# Mutational analysis of a nanobody designed against YkuD

The target is YkuD from Bacillales, an L,D-transpeptidase.

Target sequence: MKWILSLLLMLPLWPLQVQAQPQSVKPGDPFIIINKANNKLAFIDDNEVKEILPVGTGKSQELTPEGIFTVKVKAVNPYYRKKNIPGGDPRNPLGSRWIGFDARNTDGRIYGIHGTNQPSSIGKYISNGCVRMHKSDVERLYEKVPIGTKVLITISNEDFKTLAKKNGAIK

Starting nanobody (VHH, 114 residues): QVQLQESGGGLVQAGGSLRLSCAASGSSITDYYNGWYRQAPGKQREFVAISDGDLNYYAGSVKGRFTISRDNAKNTVYLQMNSLEPEDTAVYYCNVFNGDENYWGQGTQVTVSA

This is the structural model for those sequences.
């Protein structure tokens, strides 16, 4: 009720901003699908599945959030804030790239797709909520994924082409 | 290494309030993101709130009613739950996590009667 009176505050232009909408992905748009059932990531672009890459995800199903999210932040050699580890340091568990998304209404700095300093964890369920990739894979993906790209994280028995069609990325 | 113990759950009528506490030991809560999750009978555990120490984030179903906070001196995380609804009935779990570490409490039951 009081939200109308807040309009004068230059409210976040909610009707004018792109909100998380299930059908905002169009055929040919870049799109990321992460299937936690098999720990694979598909990069969708140009109306086709371009790459399928191994990932590490959260140890339990609720650790890596499921849903459709938007890439909000990207960083080269990300700083690991909670332990004060500089970007580029071998101890940094984020590796060389960060592709952050807005899971749980966050701003892209808590949840993301990133590298790793533990490549043996790829393909396994790990104990954090992020998505880990091999260094070369995340560096290549980083160059292809603009801010605003949609990310589906799901558990499914369906193949990536079917998932992409259901979500509007492939016609 | 981090041990978490929730408290403050109980039975409350719809429209009521409860404050949950999560006492941490073994490490400082400031080294982690701090969170609350809940699990209703027969459902999967779902996100409620998360804090990075500066900014707080909420599930849409609780935003405006629930507030996460912490007291660093007591090494304790709180969840203030106002305007409770029967749909808020669940076991509530405290969580702390960062890159390689993830710790959960044992849970505290919240029951909201009509």
């Amino acid at each position: 009720m009081k939200w109308i009176l807040s309009l004068l505050l230059m409210l976040p232009l909610w009707p004018l901003q792109v909100q998380a909408q299930p059908q905002s992905v169009k055929p040919g748009d870049p799109f990321i699908i992460i299937n936690k059932a098999n720990n694979k990531l598909a990069f969708i672009d140009d109306n086709e599945v371009k790459e399928i890459l191994p990932v590490g995800t959260g140890k339990s199903q609720e650790l890596t959030p499921e849903g459709i999210f938007t890439v909000k932040v990207k960083a080269v050699n990300p700083y690991y804030r909670k332990k004060n580890i500089p970007g580029g340091d071998p101890r940094n568990p984020l590796g060389s790239r960060w592709i952050g998304f807005d899971a749980r209404n966050t701003d892209g700095r808590i949840y993301g797709i990133h590298g790793t300093n533990q490549p043996s964890s790829i393909g396994k369920y790990i104990s954090n909520g992020c998505v880990r990739m091999h260094k070369s894979d995340v560096e290549r993906l980083y160059e292809k994924v603009p801010i605003g790209t949609k990310v589906l994280i799901t558990i499914s028995n369906e193949d990536f082409k079917t998932l992409a069609k259901k979500n509007g990325a492939i016609k | 290494q981090v041990q978490l113990q929730e408290s403050g759950g109980g039975l409350v009528q719809a429209g009521g309030s409860l404050r949950l506490s999560c006492a941490a030991s073994g490490s400082s809560i400031t080294d982690y993101y701090n969170g609350w999750y809940r699990q209703a009978p027969g459902k999967q555990r779902e996100f409620v709130a998360i804090s990075d120490g500066d900014l707080n984030y909420y599930a849409g179903s609780v935003k405006g009613r629930f507030t996460i906070s912490r007291d660093n001196a007591k090494n304790t995380v709180y969840l203030q739950m106002n305007s409770l609804e029967p749909e808020d009935t669940a076991v509530y779990y405290c969580n702390v996590f960062n890159g390689d570490e993830n710790y959960w409490g044992q849970g505290t039951q919240v029951t909201v009667s009509a």

The site consists mostly of target loops, including Tyr80–Lys83, Pro93–Leu94, Arg104–Tyr111 and Asn128, together with helical Gln61–Leu63 and strand residues such as His114 and Arg132. Both chains are numbered sequentially, without an antibody numbering scheme. All structures and effects on binding are computed, and none has been tested experimentally. Each mutant is made from the best design so far, the incumbent, and compared with it.

## 1. Y57T

Binder Tyr57, in CDR2, lies against target Asn105, Thr106 and Ile110. Predicted binding after Y57T is greatly reduced, and the starting design is retained. The mutant cannot be placed reliably on the target, suggesting that in this setting the ring helps hold CDR2 in position.

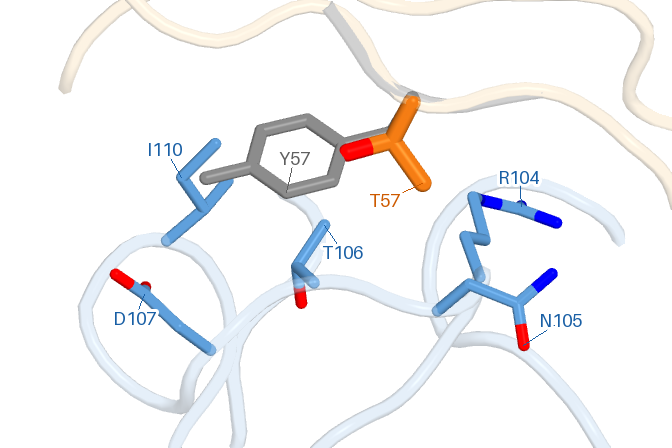
Y57T overlaid on the incumbent's pose, with the old side chain gray, the new one orange and target Arg104–Asp107 and Ile110 blue. The close-ups each come from a single predicted structure, whose polar contacts are dashed; the discussion ignores those that don't recur across predictions.

## 2. Y57H/D100I

Histidine replaces the same tyrosine, while isoleucine replaces CDR3 Asp100, which forms a salt bridge with target Arg132 and a backbone hydrogen bond to Ser127. Swapped into the incumbent, the pair is predicted to impair binding and is dropped. No dependable pose emerges. Lost packing, lost charge or both could be responsible.

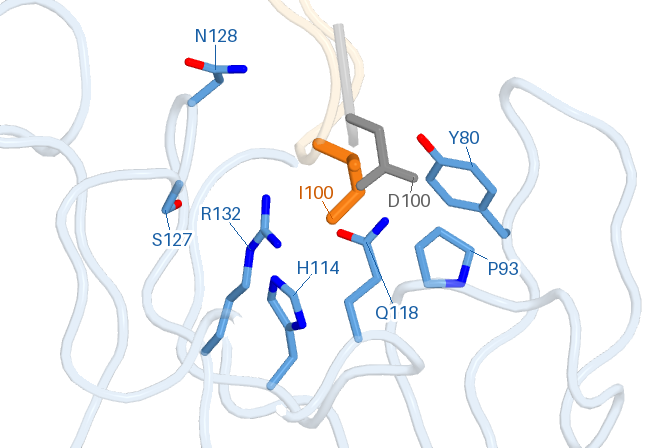
D100I near target Tyr80, Pro93, Ser127, Asn128 and Arg132.

## 3. F97H

Binder Phe97, in CDR3, rests on target Ile110. Benchmarked against the incumbent, F97H ranks far lower for predicted binding and is discarded. Its binding mode is uncertain, but a polar imidazole is probably a poorer partner for isoleucine than a phenyl ring.

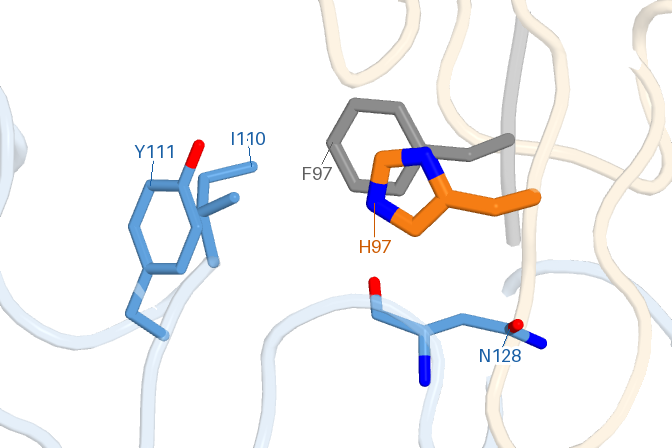
F97H beside target Ile110, Tyr111 and Asn128.

## 4. Y58H

Binder Tyr58, in CDR2, hydrogen-bonds through its backbone to target Asn105. Modelled binding after Y58H is essentially unchanged, so the incumbent stays. His58 makes no persistent target contact. Elsewhere, binder Tyr33 switches its hydrogen bond from target Arg81 to the Arg109 backbone, and binder Asn98 meets target Tyr80. The side chain at 58 appears to contribute little.

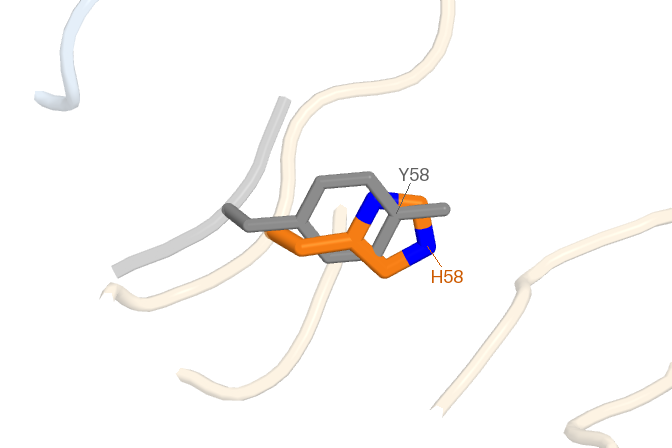
Y58H, with no target residue close enough to be drawn.

## 5. N102E

Binder Asn102, in CDR3, contacts target Leu63. Introduced into the incumbent, N102E is expected to impair binding severely and is not kept. The model yields no reliable pose. One possible cost is placing a negative charge beside that leucine and near target Glu62.

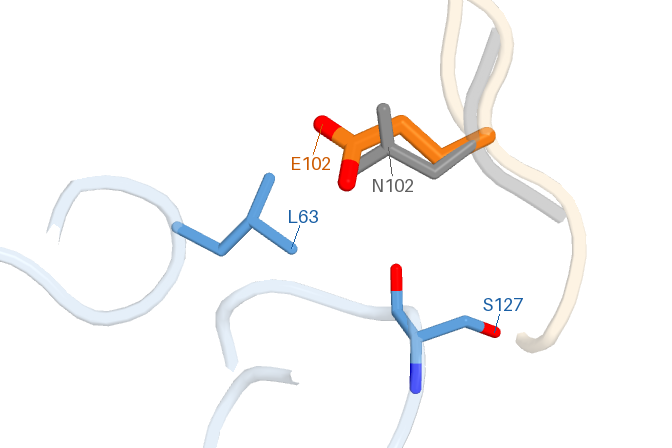
N102E overlaid on the incumbent's pose, with target Leu63 and Ser127.

## 6. Y33R/L55I

CDR1 Tyr33 hydrogen-bonds to target Arg81 and lies against Lys82 and Ile110, while CDR2 Leu55 only grazes target Asp107. The double mutant ranks below the incumbent for predicted binding and is set aside. Its placement is unresolved. Arginine may be repelled by target Arg81 and Lys82, but its effect cannot be separated from that of L55I.

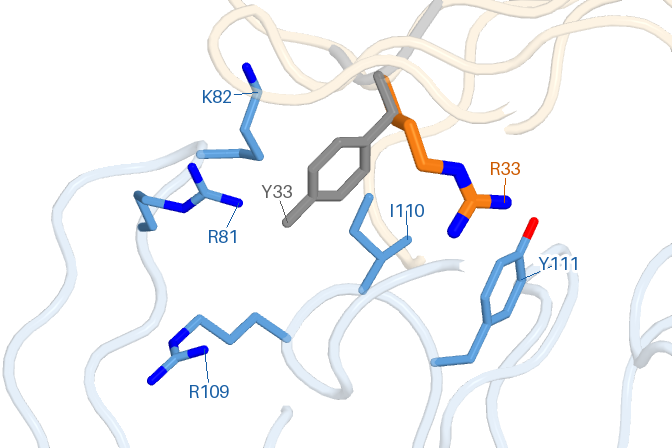
Y33R overlaid on the incumbent's pose, with target Arg81, Lys82 and Arg109–Tyr111.

## 7. G99Q

Binder Gly99, in CDR3, makes backbone hydrogen bonds to target Tyr80 and Asn128. Predicted binding after G99Q is greatly improved, and this mutant becomes the incumbent.

Gln99 keeps those bonds, nestles against target Tyr80, Pro93 and Leu94, and hydrogen-bonds to His114. The backbones of binder Asn98 and Glu101 now bond to target Asn128, and framework Gln44 bonds to target Gln61. Binder Tyr33 and Asp52 release target Arg81, and binder Ile50 loses its packing with target Tyr111. The gain probably comes from filling a largely nonpolar recess that glycine leaves empty.

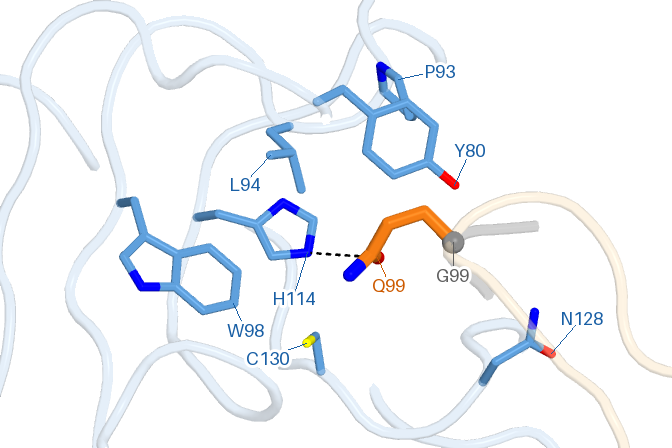
G99Q among target Tyr80, Pro93, Leu94, His114 and Asn128.

## 8. N98S/Q99I

Serine replaces CDR3 Asn98, which touches target Lys82 and bonds through its backbone to Asn128, while isoleucine replaces Gln99 in the recess. Together the mutations are predicted to boost binding, and both are carried forward.

The backbone bonds at both positions persist, and binder Ser98 and Asp100 gain hydrogen bonds to target Tyr80. Ile99 retains the packing but gives up the bond to target His114, which thus seems dispensable. A hydrophobic side chain may suit the recess better, although neither mutation can be credited alone.

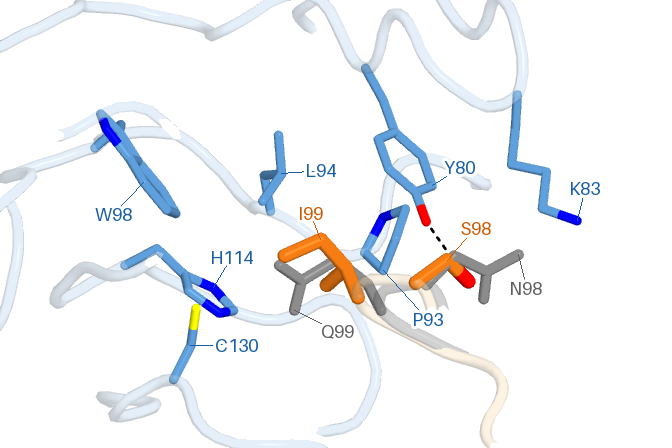
N98S/Q99I with target Tyr80, Lys83, Pro93, Leu94 and His114.

## 9. I50Y

Binder Ile50, in CDR2, now only brushes target Ile110 and Tyr111. Against the incumbent, I50Y ranks far lower for computed binding and is rejected. With no trustworthy pose the cause is uncertain, but light contact need not mean there is room for an aromatic ring.

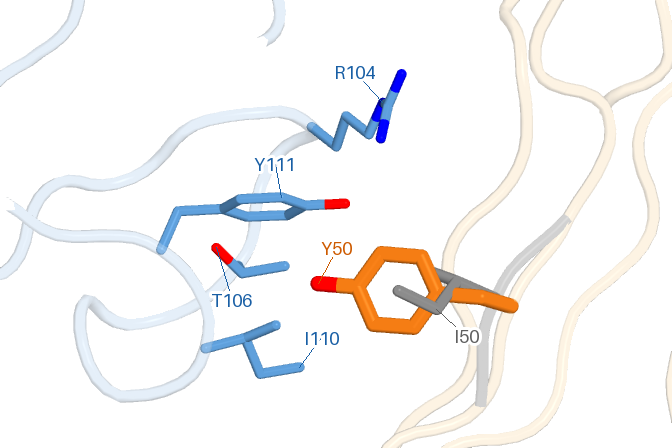
I50Y overlaid on the incumbent's pose, with target Arg104, Thr106, Ile110 and Tyr111.

## 10. Y57T

In the incumbent carrying Ser98 and Ile99, binder Tyr57 lies against target Asn105 and Thr106. Predicted binding after Y57T is improved, and the mutation is kept.

Thr57 hydrogen-bonds to the backbone of target Arg104 and still contacts Asn105. Binder Leu55 settles onto target Thr106 and Asp107, and binder Tyr33 bonds to the target Arg109 backbone. The same mutation is strongly unfavorable in mutant 1, which differs only at positions 98 and 99. A better anchored CDR3 plausibly makes the ring unnecessary and lets CDR2 benefit from a shorter side chain.

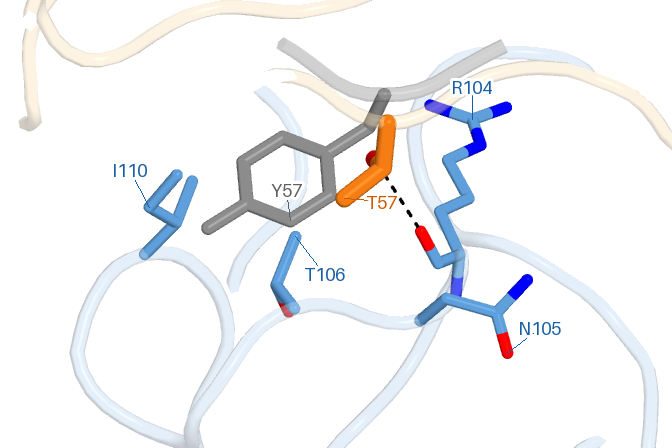
Y57T beside target Arg104, Asn105, Thr106 and Ile110.

## 11. T30W

Binder Thr30, in CDR1, has marginal contact with target Lys82. Placed in the incumbent, T30W leaves expected binding about the same and is not adopted. Trp30 finds no steady partner, so its bulk probably goes unused. Binder Tyr32 and Glu101 engage target Lys82 as binder Tyr33 leaves it, and Ile99 loses its backbone bond to target Tyr80.

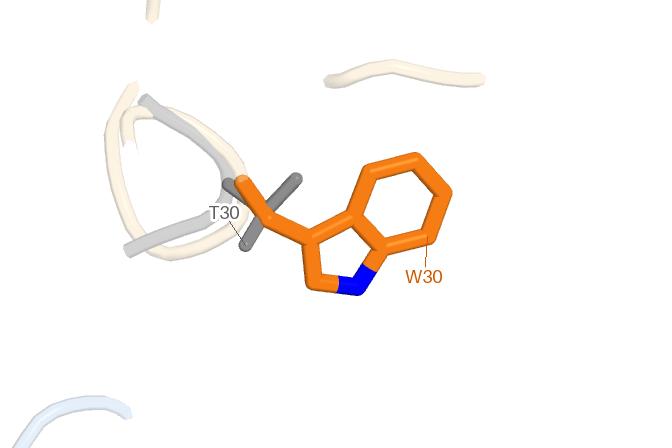
T30W, with no target residue near enough to be shown.

## 12. D100E

CDR3 Asp100 now hydrogen-bonds to target Tyr80, rests against Tyr80 and Pro93, and forms a salt bridge with Lys83. D100E ranks about level for predicted binding, and the incumbent stands. Of these contacts, Glu100 keeps only target Pro93, while binder Tyr32 gains a backbone bond to target Lys82. The contacts do not fully explain why the losses cost so little.

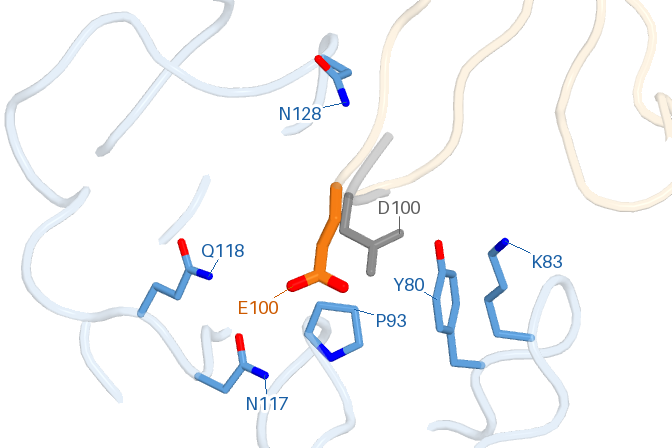
D100E near target Tyr80, Lys83, Pro93 and Asn128.

## 13. D52I/F97Q

CDR2 Asp52 lightly touches target Lys82 and Ile110, and CDR3 Phe97 skims target Ile110, Tyr111 and Asn128. Computed binding after D52I/F97Q is greatly reduced, and the pair is discarded.

Ile52 packs against target Ile110, whereas Gln97 scarcely reaches target Leu63 and Asn128. Binder Tyr32, Thr57 and Ser98 gain packing, but Tyr33 loses target Lys82 and Arg109, and Ile50 loses target Ile110. A polar residue at 97 may be the problem, consistent with F97H, though D52I could also contribute.

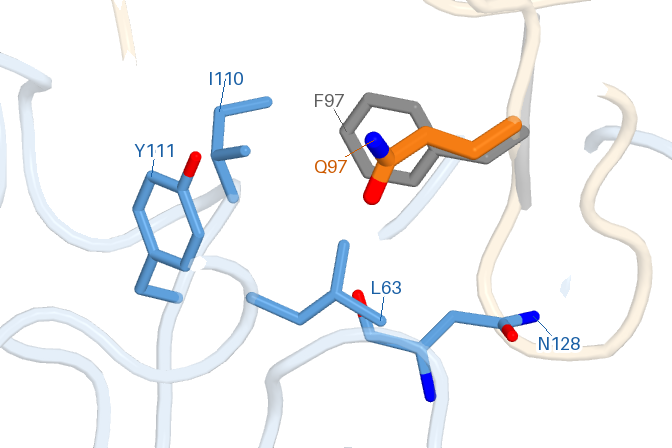
F97Q with target Leu63, Ile110, Tyr111 and Asn128.

## 14. L55S

Binder Leu55, in CDR2, sits against target Thr106 and Asp107. Swapped into the incumbent, L55S is predicted to impair binding sharply and is dropped. No reliable complex is obtained. Serine is presumably too small and polar to replace the leucine's packing.

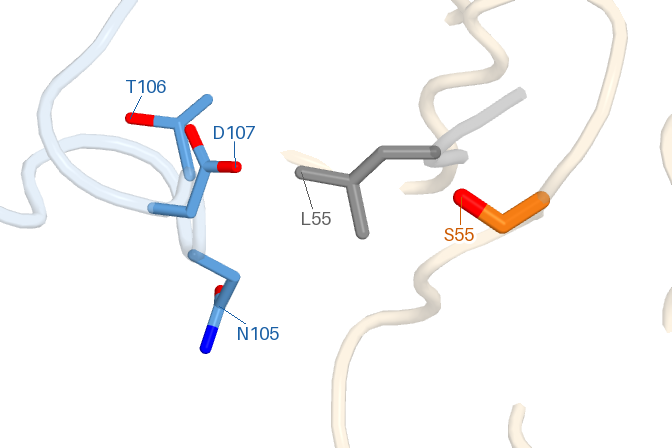
L55S beside target Asn105, Thr106 and Asp107.

## 15. Y33F

CDR1 Tyr33 contacts target Lys82 and Ile110 and hydrogen-bonds to the Arg109 backbone. Y33F ranks about equally with the incumbent for modelled binding and is not adopted.

Phe33 keeps only target Ile110, while binder Tyr32 and Ser98 take up packing with target Lys82. Binder Asp52 comes near the like-charged target Asp107, and Ile99 loses its backbone bond to target Tyr80. The hydroxyl appears dispensable when the ring remains.

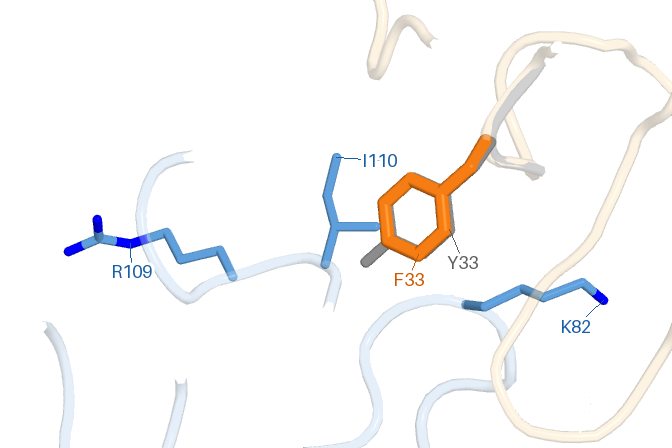
Y33F with target Lys82, Arg109 and Ile110.

## Final design and target preferences

The best design is mutant 10, which carries Y57T/N98S/G99I relative to the start and ranks far above it for predicted binding. Its interface is modelled with confidence.

Final sequence: QVQLQESGGGLVQAGGSLRLSCAASGSSITDYYNGWYRQAPGKQREFVAISDGDLNTYAGSVKGRFTISRDNAKNTVYLQMNSLEPEDTAVYYCNVFSIDENYWGQGTQVTVSA

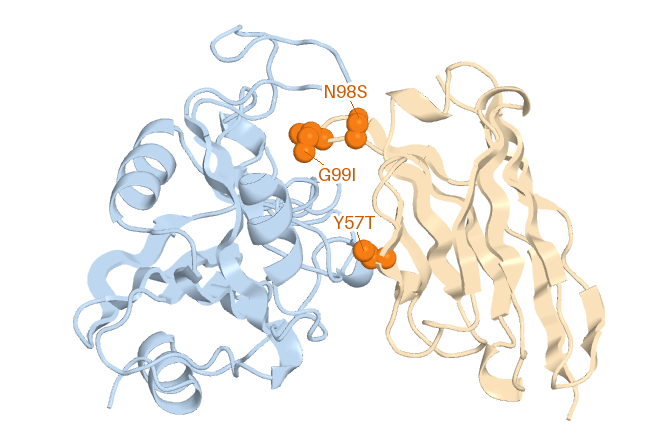
The final complex, with the target pale blue, the binder pale orange and side chains that differ from the start as orange spheres.

The predictions favor a CDR3 that bonds through its backbone to target Tyr80 and Asn128 and fills the recess at Tyr80, Pro93 and Leu94. At binder position 99, glutamine does far better than glycine, and isoleucine paired with Ser98 does better still. Position 100 accepts either acidic residue.

Along the target's Arg104–Tyr111 loop, they favor a binder with an aromatic ring at 33, phenylalanine at 97, isoleucine at 50 and leucine at 55. Threonine at 57 is preferred only with the remodelled CDR3. Framework Tyr37, Gln44, Arg45, Phe47 and Trp104, none of them varied, complete the interface at target Gln61–Leu63 and Arg104.

The predictions argue against a bulky ring at binder position 50, a small polar residue at 55, a polar one at 97 and a negative charge at 102.